# Varying a nanobody against a Rieske domain protein

Our target is a Rieske domain-containing protein from Sphingomonadales.

Target sequence: MLQSKEKVGTLSQLVENGPLKAKVADTRILVFMADGVPVATQARCPHAQGPLHQGEICGAVLTCPWHGWSFDLVTGECEEDPDLTIERYTVTLDGDDIYVSV

Starting nanobody, numbered sequentially like the target: QVQLQESGGGLVQAGGSLRLSCAASGTIGGIRFTGWYRQAPGKEREFVATINSDGYTYYADSVKGRFTISRDNAKNTVYLQMNSLKPEDTAVYYCAVKPFRGGRERYWGQGTQVTVSS

The predicted pose of the binder on its target:
Amino acid sequence: MLQSKEKVGTLSQLVENGPLKAKVADTRILVFMADGVPVATQARCPHAQGPLHQGEICGAVLTCPWHGWSFDLVTGECEEDPDLTIERYTVTLDGDDIYVSV
Amino acid sequence: QVQLQESGGGLVQAGGSLRLSCAASGTIGGIRFTGWYRQAPGKEREFVATINSDGYTYYADSVKGRFTISRDNAKNTVYLQMNSLKPEDTAVYYCAVKPFRGGRERYWGQGTQVTVSS
């Protein structure tokens, strides 16, 4: 049962200035708009720690700017390595407000 | 189906310059990510430089300050300007792209030889 839940921003902020950056408890996270759905992820690429906030999102696929490794934000799967996944966190919406649970 | 046409390789003396080009065709909506990679004889392919659709660039430590990646989105073409070339830069250089349309696959070029003589 997850106990750390915090407001990280709003849908308006995500659309205008995404991705959102936040720290929930001790976890640094990002929120992307993936095919119209907000998805919360780890902030650093699981491949080599590249900065995902500088990544490119196309539909639901996030591509790290360092080595170009891609992650499907719906499934967590990595295109380049089937055994690697991107960590995602629970997102809850309350009106325009975005909450992330870690 | 994305097709890549690489050009600009060749023989150059140490200290010289070359400009590689990678032209992509078959992409509707352009290129979201491009990388240059190289493979010297007997070695594994290594990353050289990357650029995403926002213009963010990233370089291998061995080429920082000497190589510059750039793009022309209207032509779906990415360039690698290589200055101050060293014999250790000798390799086959490959471009790879991820287009906006056509899924998330990475498409590879055929490679172009760069030979730097001492």
């Amino acid at each position: 049962m997850l106990q750390s839940k915090e407001k990280v921003g709003t849908l308006s902020q995500l659309v205008e200035n995404g991705p959102l950056k936040a720290k929930v408890a001790d976890t640094r996270i990002l929120v992307f708009m993936a095919d119209g759905v907000p998805v919360a992820t780890q902030a650093r690429c699981p491949h080599a720690q590249g900065p995902l906030h500088q990544g490119e999102i196309c539909g639901a696929v996030l591509t790290c700017p360092w080595h170009g490794w891609s992650f499907d934000l719906v499934t967590g799967e990595c295109e380049e390595d089937p055994d690697l996944t991107i960590e995602r966190y629970t997102v809850t919406l309350d009106g325009d407000d975005i909450y992330v649970s870690v | 189906q994305v097709q890549l046409q690489e050009s600009g390789g060749g023989l150059v003396q140490a200290g010289g310059s070359l400009r590689l080009s990678c032209a992509a065709s078959g992409t509707i909506g352009g290129i979201r990510f491009t990388g240059w990679y190289r493979q010297a004889p007997g070695k594994e392919r290594e990353f050289v430089a990357t650029i995403n659709s926002d213009g963010y660039t990233y370089y291998a430590d061995s080429v920082k300050g000497r190589f510059t990646i750039s793009r022309d989105n209207a032509k779906n073409t990415v360039y690698l300007q290589m200055n101050s070339l060293k014999p250790e830069d000798t390799a086959v250089y490959y471009c790879a792209v991820k287009p906006f349309r056509g899924g998330r696959e990475r498409y590879w070029g055929q490679g172009t030889q760069v030979t730097v003589s001492s």

Every structure and binding effect we discuss comes from computation rather than measurement.

## 1. Lys98 to His

We begin in the nanobody's CDR3, changing Lys98 to His. The lysine forms salt bridges with the target's Glu79 and Glu80 and hydrogen bonds to Ser70 and the Gly68 backbone.

Predicted binding is much weaker, and we keep the starting design as the parent. The variant cannot be placed reliably on the target. Histidine is shorter and mostly uncharged, so it probably cannot serve those acidic partners.

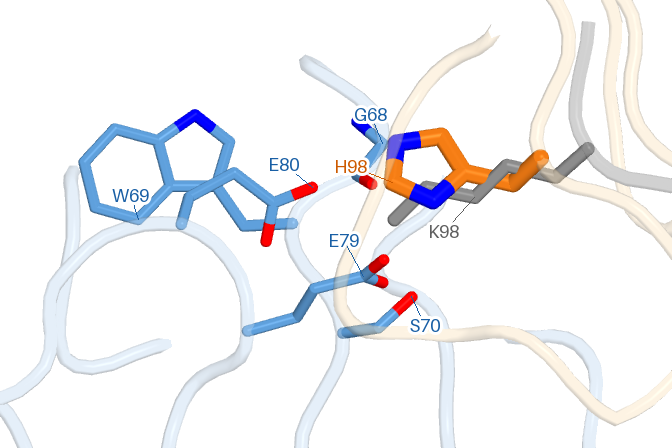
Lys98 to His, overlaid on the parent's pose, with the old side chain gray, the new one orange, and target residues including Ser70, Glu79 and Glu80 blue. Throughout, dashed lines are the polar contacts of just the one model drawn; a bond that most other predictions lack is treated as absent in the text.

## 2. Asp54 to Gly and Gly102 to Ser

Now we pair Asp54 to Gly in CDR2 with Gly102 to Ser in CDR3. The aspartate sits near the target's Glu56, negative beside negative, while Gly102 has no consistent partner.

This variant scores far above the parent and replaces it. Gly54 hydrogen bonds to Glu56 through its backbone, and Ser102 still makes no lasting contact. Relief of charge repulsion is the likely explanation, though the substitutions are not tested separately.

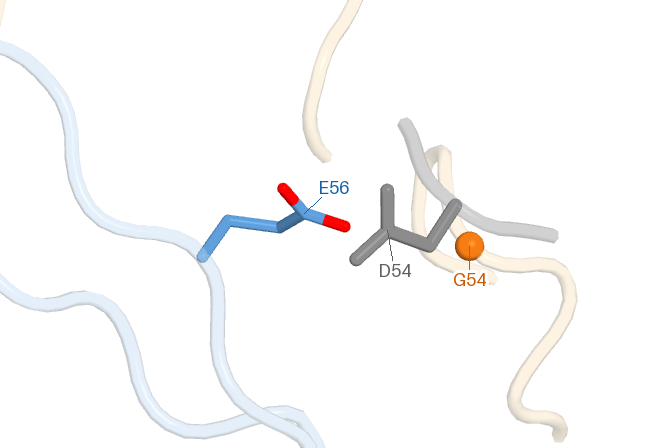
Asp54 to Gly beside the target's Glu56.

## 3. Arg32 to Asn

In CDR1, we change Arg32 to Asn. The arginine rests against the target's Cys58.

Predicted binding is stronger, so Asn32 joins Gly54 and Ser102 in the parent. The asparagine only grazes the target's Glu56 and Thr63, but the nanobody's Phe33 gains contact with Trp66, and its Arg104 lies more closely against Asp72. Perhaps removing a long, charged side chain lets other residues settle in.

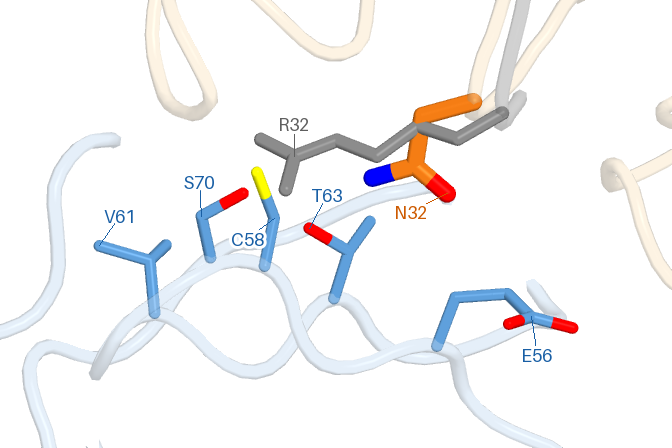
Arg32 to Asn among the target's Glu56, Cys58 and Thr63.

## 4. Tyr58 to Val

Back in CDR2, we try Tyr58 to Val. The tyrosine's ring lies against the target's Trp66 and His67.

We get a variant that is expected to be a much weaker binder, and the parent stays. No dependable binding arrangement emerges. Valine is hydrophobic, but it probably lacks the reach and flat face to cover these two rings.

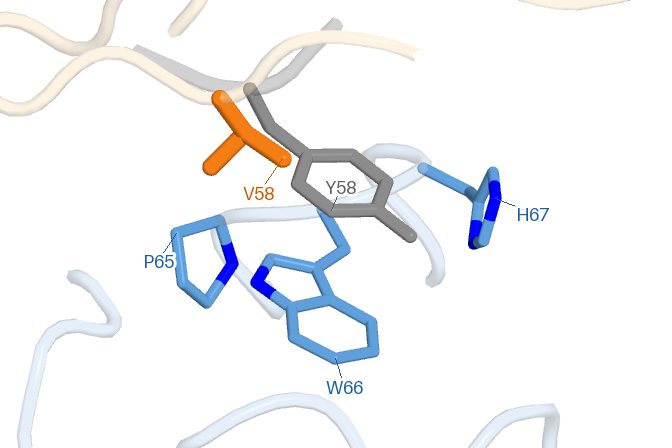
Tyr58 to Val near the target's Trp66 and His67.

## 5. Tyr56 to Trp

Nearby in CDR2, we change Tyr56 to Trp. This tyrosine nestles against the target's Pro51, Gln54, Pro65 and Trp66, and also hydrogen bonds to Trp66.

The variant scores far below the parent. Of those partners, tryptophan keeps only Gln54, and a new hydrogen bond from the nanobody's Gly103 backbone to Ser70 does not compensate. The site seems to suit tyrosine's particular shape and hydrogen bonding.

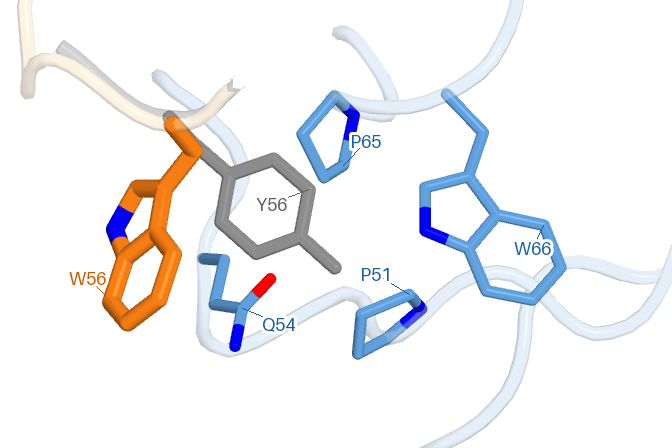
Tyr56 to Trp with the target's Pro51, Gln54, Pro65 and Trp66.

## 6. Gly54 to Asp and Arg106 to Tyr

Here we combine Gly54 to Asp with Arg106 to Tyr in CDR3. The glycine's backbone bonds to the target's Glu56. The arginine forms a salt bridge with Glu80 and hydrogen bonds to the backbone of His67 and Gly68.

Predicted binding is far weaker, and the variant's position on the target is uncertain. We have restored a negative charge that could repel Glu56 and removed a positive one that attracted Glu80. Either or both may be responsible.

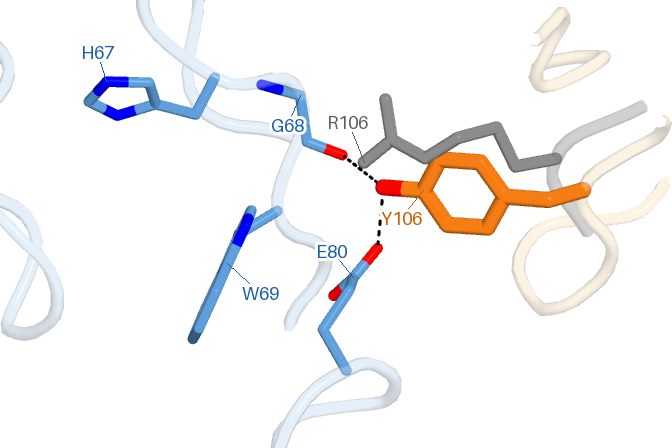
Arg106 to Tyr near the target's His67, Gly68 and Glu80.

## 7. Lys98 to Tyr and Arg104 to Ser

Within CDR3, we change Lys98 to Tyr and Arg104 to Ser. In this parent, the lysine bonds to the target's Gly68, Ser70 and Glu80. The arginine lies along Val61, Asp72 and Glu79, forming a salt bridge with Asp72.

This pair scores far below the parent, with no trustworthy model of the complex. Stripping positive charge from a loop facing an acidic patch is a plausible cause. It fits the His98 result, although we cannot divide the loss between the substitutions.

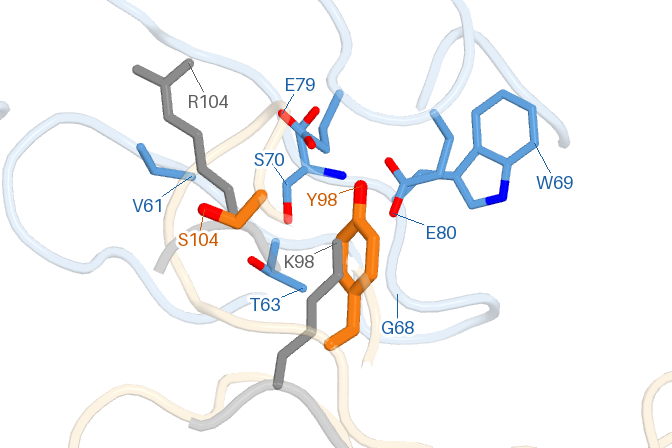
Lys98 to Tyr and Arg104 to Ser, overlaid on the parent's pose near the target's Val61, Ser70, Glu79 and Glu80.

## 8. Tyr56 to Ala and Arg106 to Leu

Next come Tyr56 to Ala and Arg106 to Leu. The tyrosine touches the target's Pro51, Gln54, Pro65 and Trp66, while the arginine bonds to His67, Gly68 and Glu80.

The variant is expected to be a far weaker binder and finds no convincing placement. Alanine has no ring to pack, and leucine's side chain offers neither charge nor hydrogen bonds, so both substitutions could contribute.

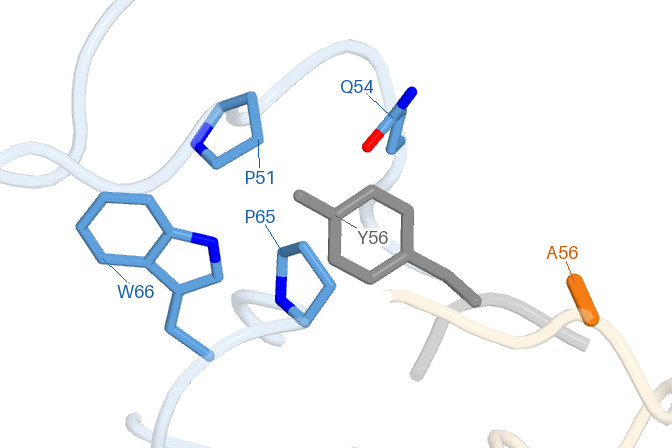
Tyr56 to Ala with the target's Pro51, Gln54, Pro65 and Trp66.

## 9. Asn32 to Gln

In CDR1, Asn32 to Gln lengthens the side chain by one carbon. The asparagine just brushes the target's Glu56 and Thr63.

Predicted binding is about the same, and we keep Asn32. Glutamine leans on Glu56 and hydrogen bonds to Thr63, but the nanobody's Phe33 loses Thr63 and its Phe100 loses Cys58. The gains and losses appear to cancel, so a new hydrogen bond need not mean a better design.

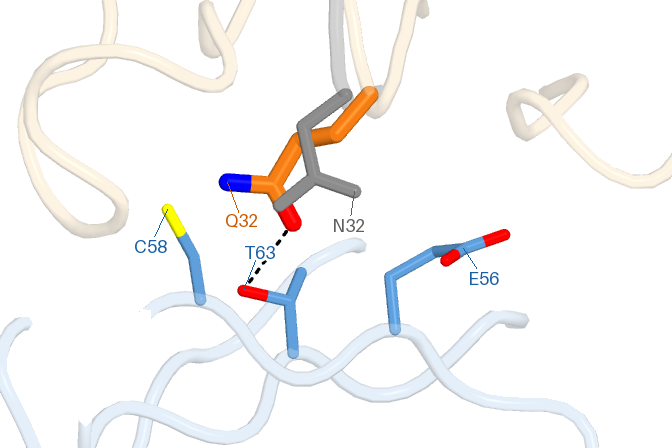
Asn32 to Gln among the target's Glu56, Cys58 and Thr63.

## 10. Asn32 to Arg and Tyr58 to Ile

We now take Asn32 to Arg together with Tyr58 to Ile. The asparagine lightly touches the target's Glu56 and Thr63, and the tyrosine covers Trp66 and His67.

The variant scores well below the parent, by a large margin, and has no reliable bound arrangement. Arg32 reverses an earlier gain, but designs carrying it could still be placed on the target. That makes the missing ring at nanobody position 58 a likely contributor.

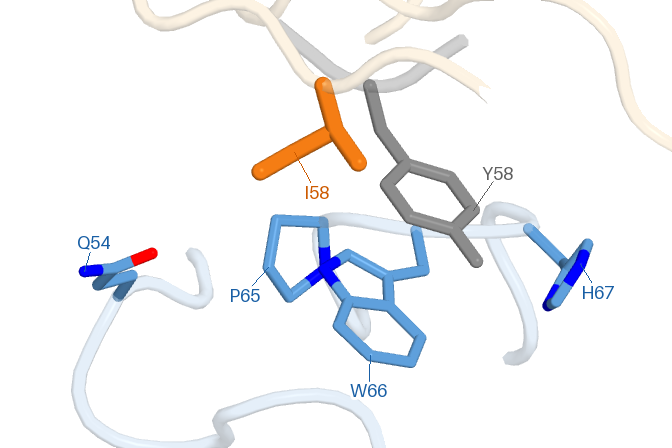
Tyr58 to Ile near the target's Pro65, Trp66 and His67.

## 11. Phe33 to Tyr and Gly103 to Pro

Let us try Phe33 to Tyr in CDR1 with Gly103 to Pro in CDR3. The phenylalanine spans the target's Thr63 and the loop from Pro65 to Gly68. The glycine only skims Val61, Thr63 and Ser70.

This variant scores about level with the parent, which we retain. Tyr33 lies against His67 and Gly68 and hydrogen bonds to the backbone of Trp66 and His67. Pro103 meets Cys58 and Val61, with a backbone bond to Ser70. Among other shifts, however, the nanobody's Thr50 loses its hydrogen bonds to Pro65 and Trp66, and its Tyr58 loses His67. We seem to have traded contacts evenly.

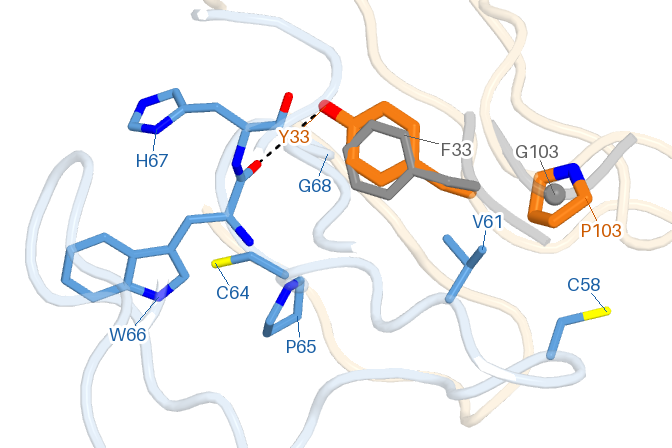
Phe33 to Tyr and Gly103 to Pro with the target's Cys58, Val61, Trp66 and His67.

## 12. Asn52 to Val and Arg104 to Thr

Here we pair Asn52 to Val in CDR2 with Arg104 to Thr. The asparagine hydrogen bonds to the backbone of the target's Gln54 and touches Glu56. The arginine contacts Val61 and Glu79 and pairs with Asp72.

Predicted binding is much weaker. Val52 touches Glu56 and Pro65 but loses the hydrogen bond, and Thr104 scarcely reaches Glu79. The nanobody's Phe33 also loses Pro65 and Trp66. Giving up polar anchors in both loops probably explains the drop.

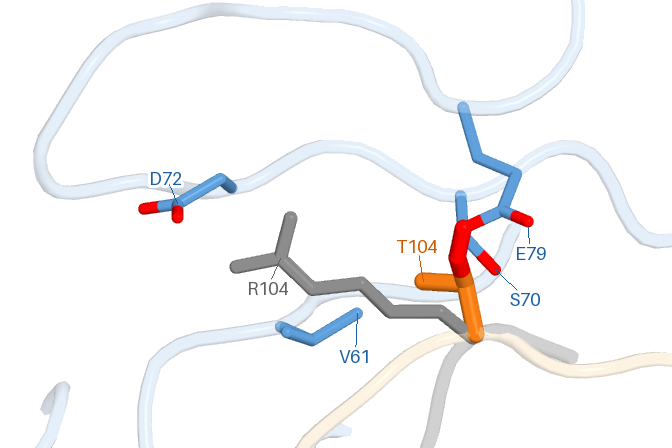
Arg104 to Thr near the target's Val61, Asp72 and Glu79.

## 13. Tyr58 to Asn

With Tyr58 to Asn, we put a small amide where the ring meets the target's Trp66 and His67.

The result is expected to be a much weaker binder. Asn58 touches Trp66 and hydrogen bonds to its backbone, but contact with His67 disappears, as does the bond from the nanobody's Thr50 to Pro65. A polar contact apparently cannot replace the broad aromatic surface.

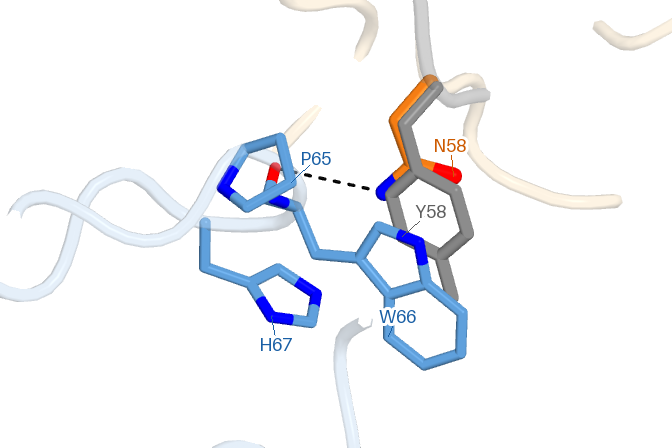
Tyr58 to Asn beside the target's Pro65, Trp66 and His67.

## 14. Tyr58 to Ile

Now we make Tyr58 to Ile on its own, again replacing the ring that rests on the target's Trp66 and His67.

It scores far below the parent and cannot be positioned with confidence. So this substitution is enough for a large loss without Arg32. As with valine, a branched hydrophobic side chain seems a poor match for these rings.

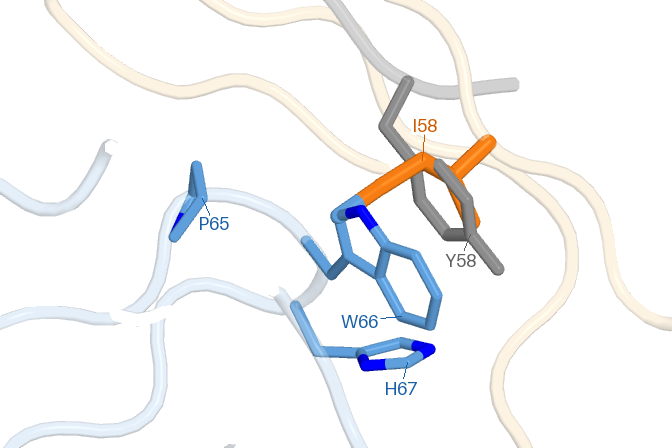
Tyr58 to Ile with the target's Pro65, Trp66 and His67.

## 15. Tyr58 to Phe and Gly103 to Tyr

We combine Tyr58 to Phe with Gly103 to Tyr. The original tyrosine contacts the target's Trp66 and His67, and the glycine sits lightly by Val61, Thr63 and Ser70.

Predicted binding is weaker, though the loss is smaller than with the other replacements for Tyr58. Phe58 keeps both partners, supporting the idea that the ring matters. Tyr103 reaches Cys58 and Val61, while neighboring Arg104 no longer lies against Asp72, though their salt bridge remains. The cost could come from the missing hydroxyl or the added bulk in CDR3.

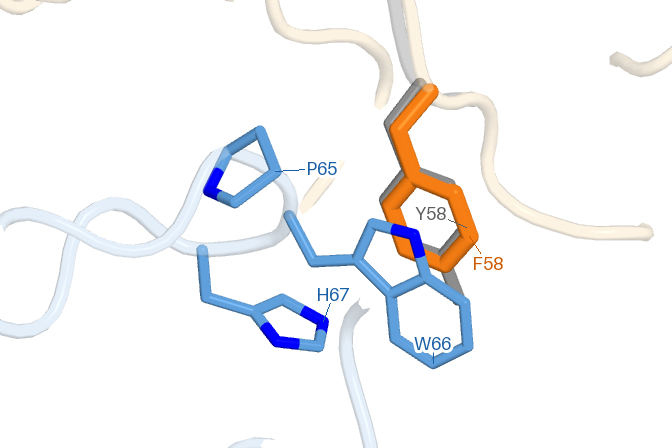
Tyr58 to Phe beside the target's Trp66 and His67.

## 16. Gly54 to Trp and Arg104 to Thr

Next we take Gly54 to Trp with Arg104 to Thr. The glycine's backbone bonds to the target's Glu56, and the arginine reaches Val61, Asp72 and Glu79.

This variant is expected to be a far weaker binder. Trp54 rests on Glu56 without the backbone bond, and Thr104 makes only glancing contact with Glu79. The nanobody's Lys98 gains a salt bridge to Glu79, evidently too little to compensate. Losing the Asp72 salt bridge is a recurring suspect, but Arg104 has never been changed alone.

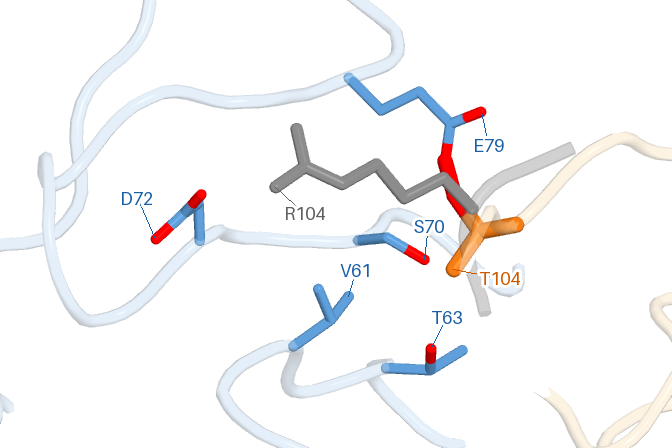
Arg104 to Thr among the target's Val61, Ser70, Asp72 and Glu79.

## 17. Tyr58 to Asp and Phe100 to Leu

Here we change Tyr58 to Asp and, in CDR3, Phe100 to Leu. The tyrosine lies against the target's Trp66 and His67, and the phenylalanine against Cys58.

Predicted binding is far weaker, and no credible complex emerges. Given the earlier single substitutions, losing the tyrosine ring could account for this, leaving the effect of Leu100 unknown.

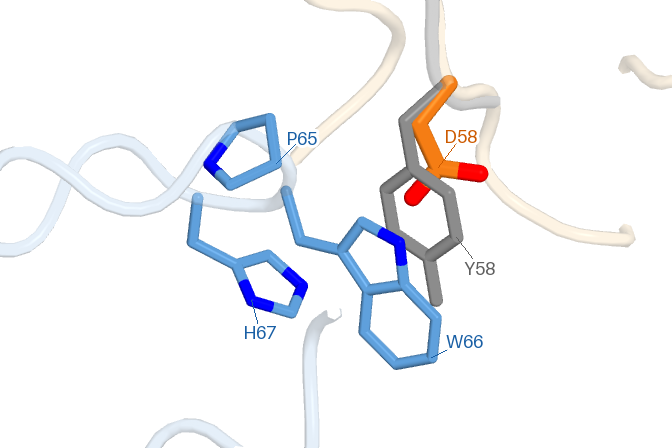
Tyr58 to Asp, overlaid on the parent's pose near the target's Pro65, Trp66 and His67.

## What this target wants

Our best design is variant 3, carrying Arg32 to Asn, Asp54 to Gly and Gly102 to Ser. It scores far above the starting nanobody, and its interface is predicted with confidence.

Its sequence: QVQLQESGGGLVQAGGSLRLSCAASGTIGGINFTGWYRQAPGKEREFVATINSGGYTYYADSVKGRFTISRDNAKNTVYLQMNSLKPEDTAVYYCAVKPFRSGRERYWGQGTQVTVSS

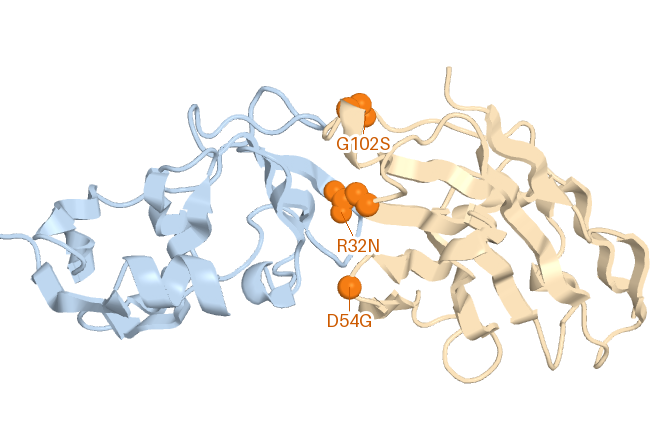
The final complex, with the target pale blue, the nanobody pale orange, and side chains that differ from the start as orange spheres.

The predictions favor aromatic side chains around the target's loop from Pro65 to Gly68. The nanobody's Tyr56 and Tyr58 have the clearest support, since single substitutions at either are very costly. Phe33 and framework Phe47 add packing, and Thr50 bonds to the loop's backbone.

Facing the target's Asp72, Glu79 and Glu80, the predictions favor long, positive side chains: Lys98, Arg104 and Arg106. Only the lysine is tested alone, so the case for the arginines is less direct. Near the target's Glu56, they favor small, neutral residues: Asn52, Ser53 and Gly54 for hydrogen bonding, and Asn or Gln at position 32.

For stronger predicted binding, then, we avoid negative charge beside the target's Glu56, tryptophan in place of the nanobody's Tyr56, a non-aromatic residue in place of its Tyr58, and the loss of positive charge from CDR3.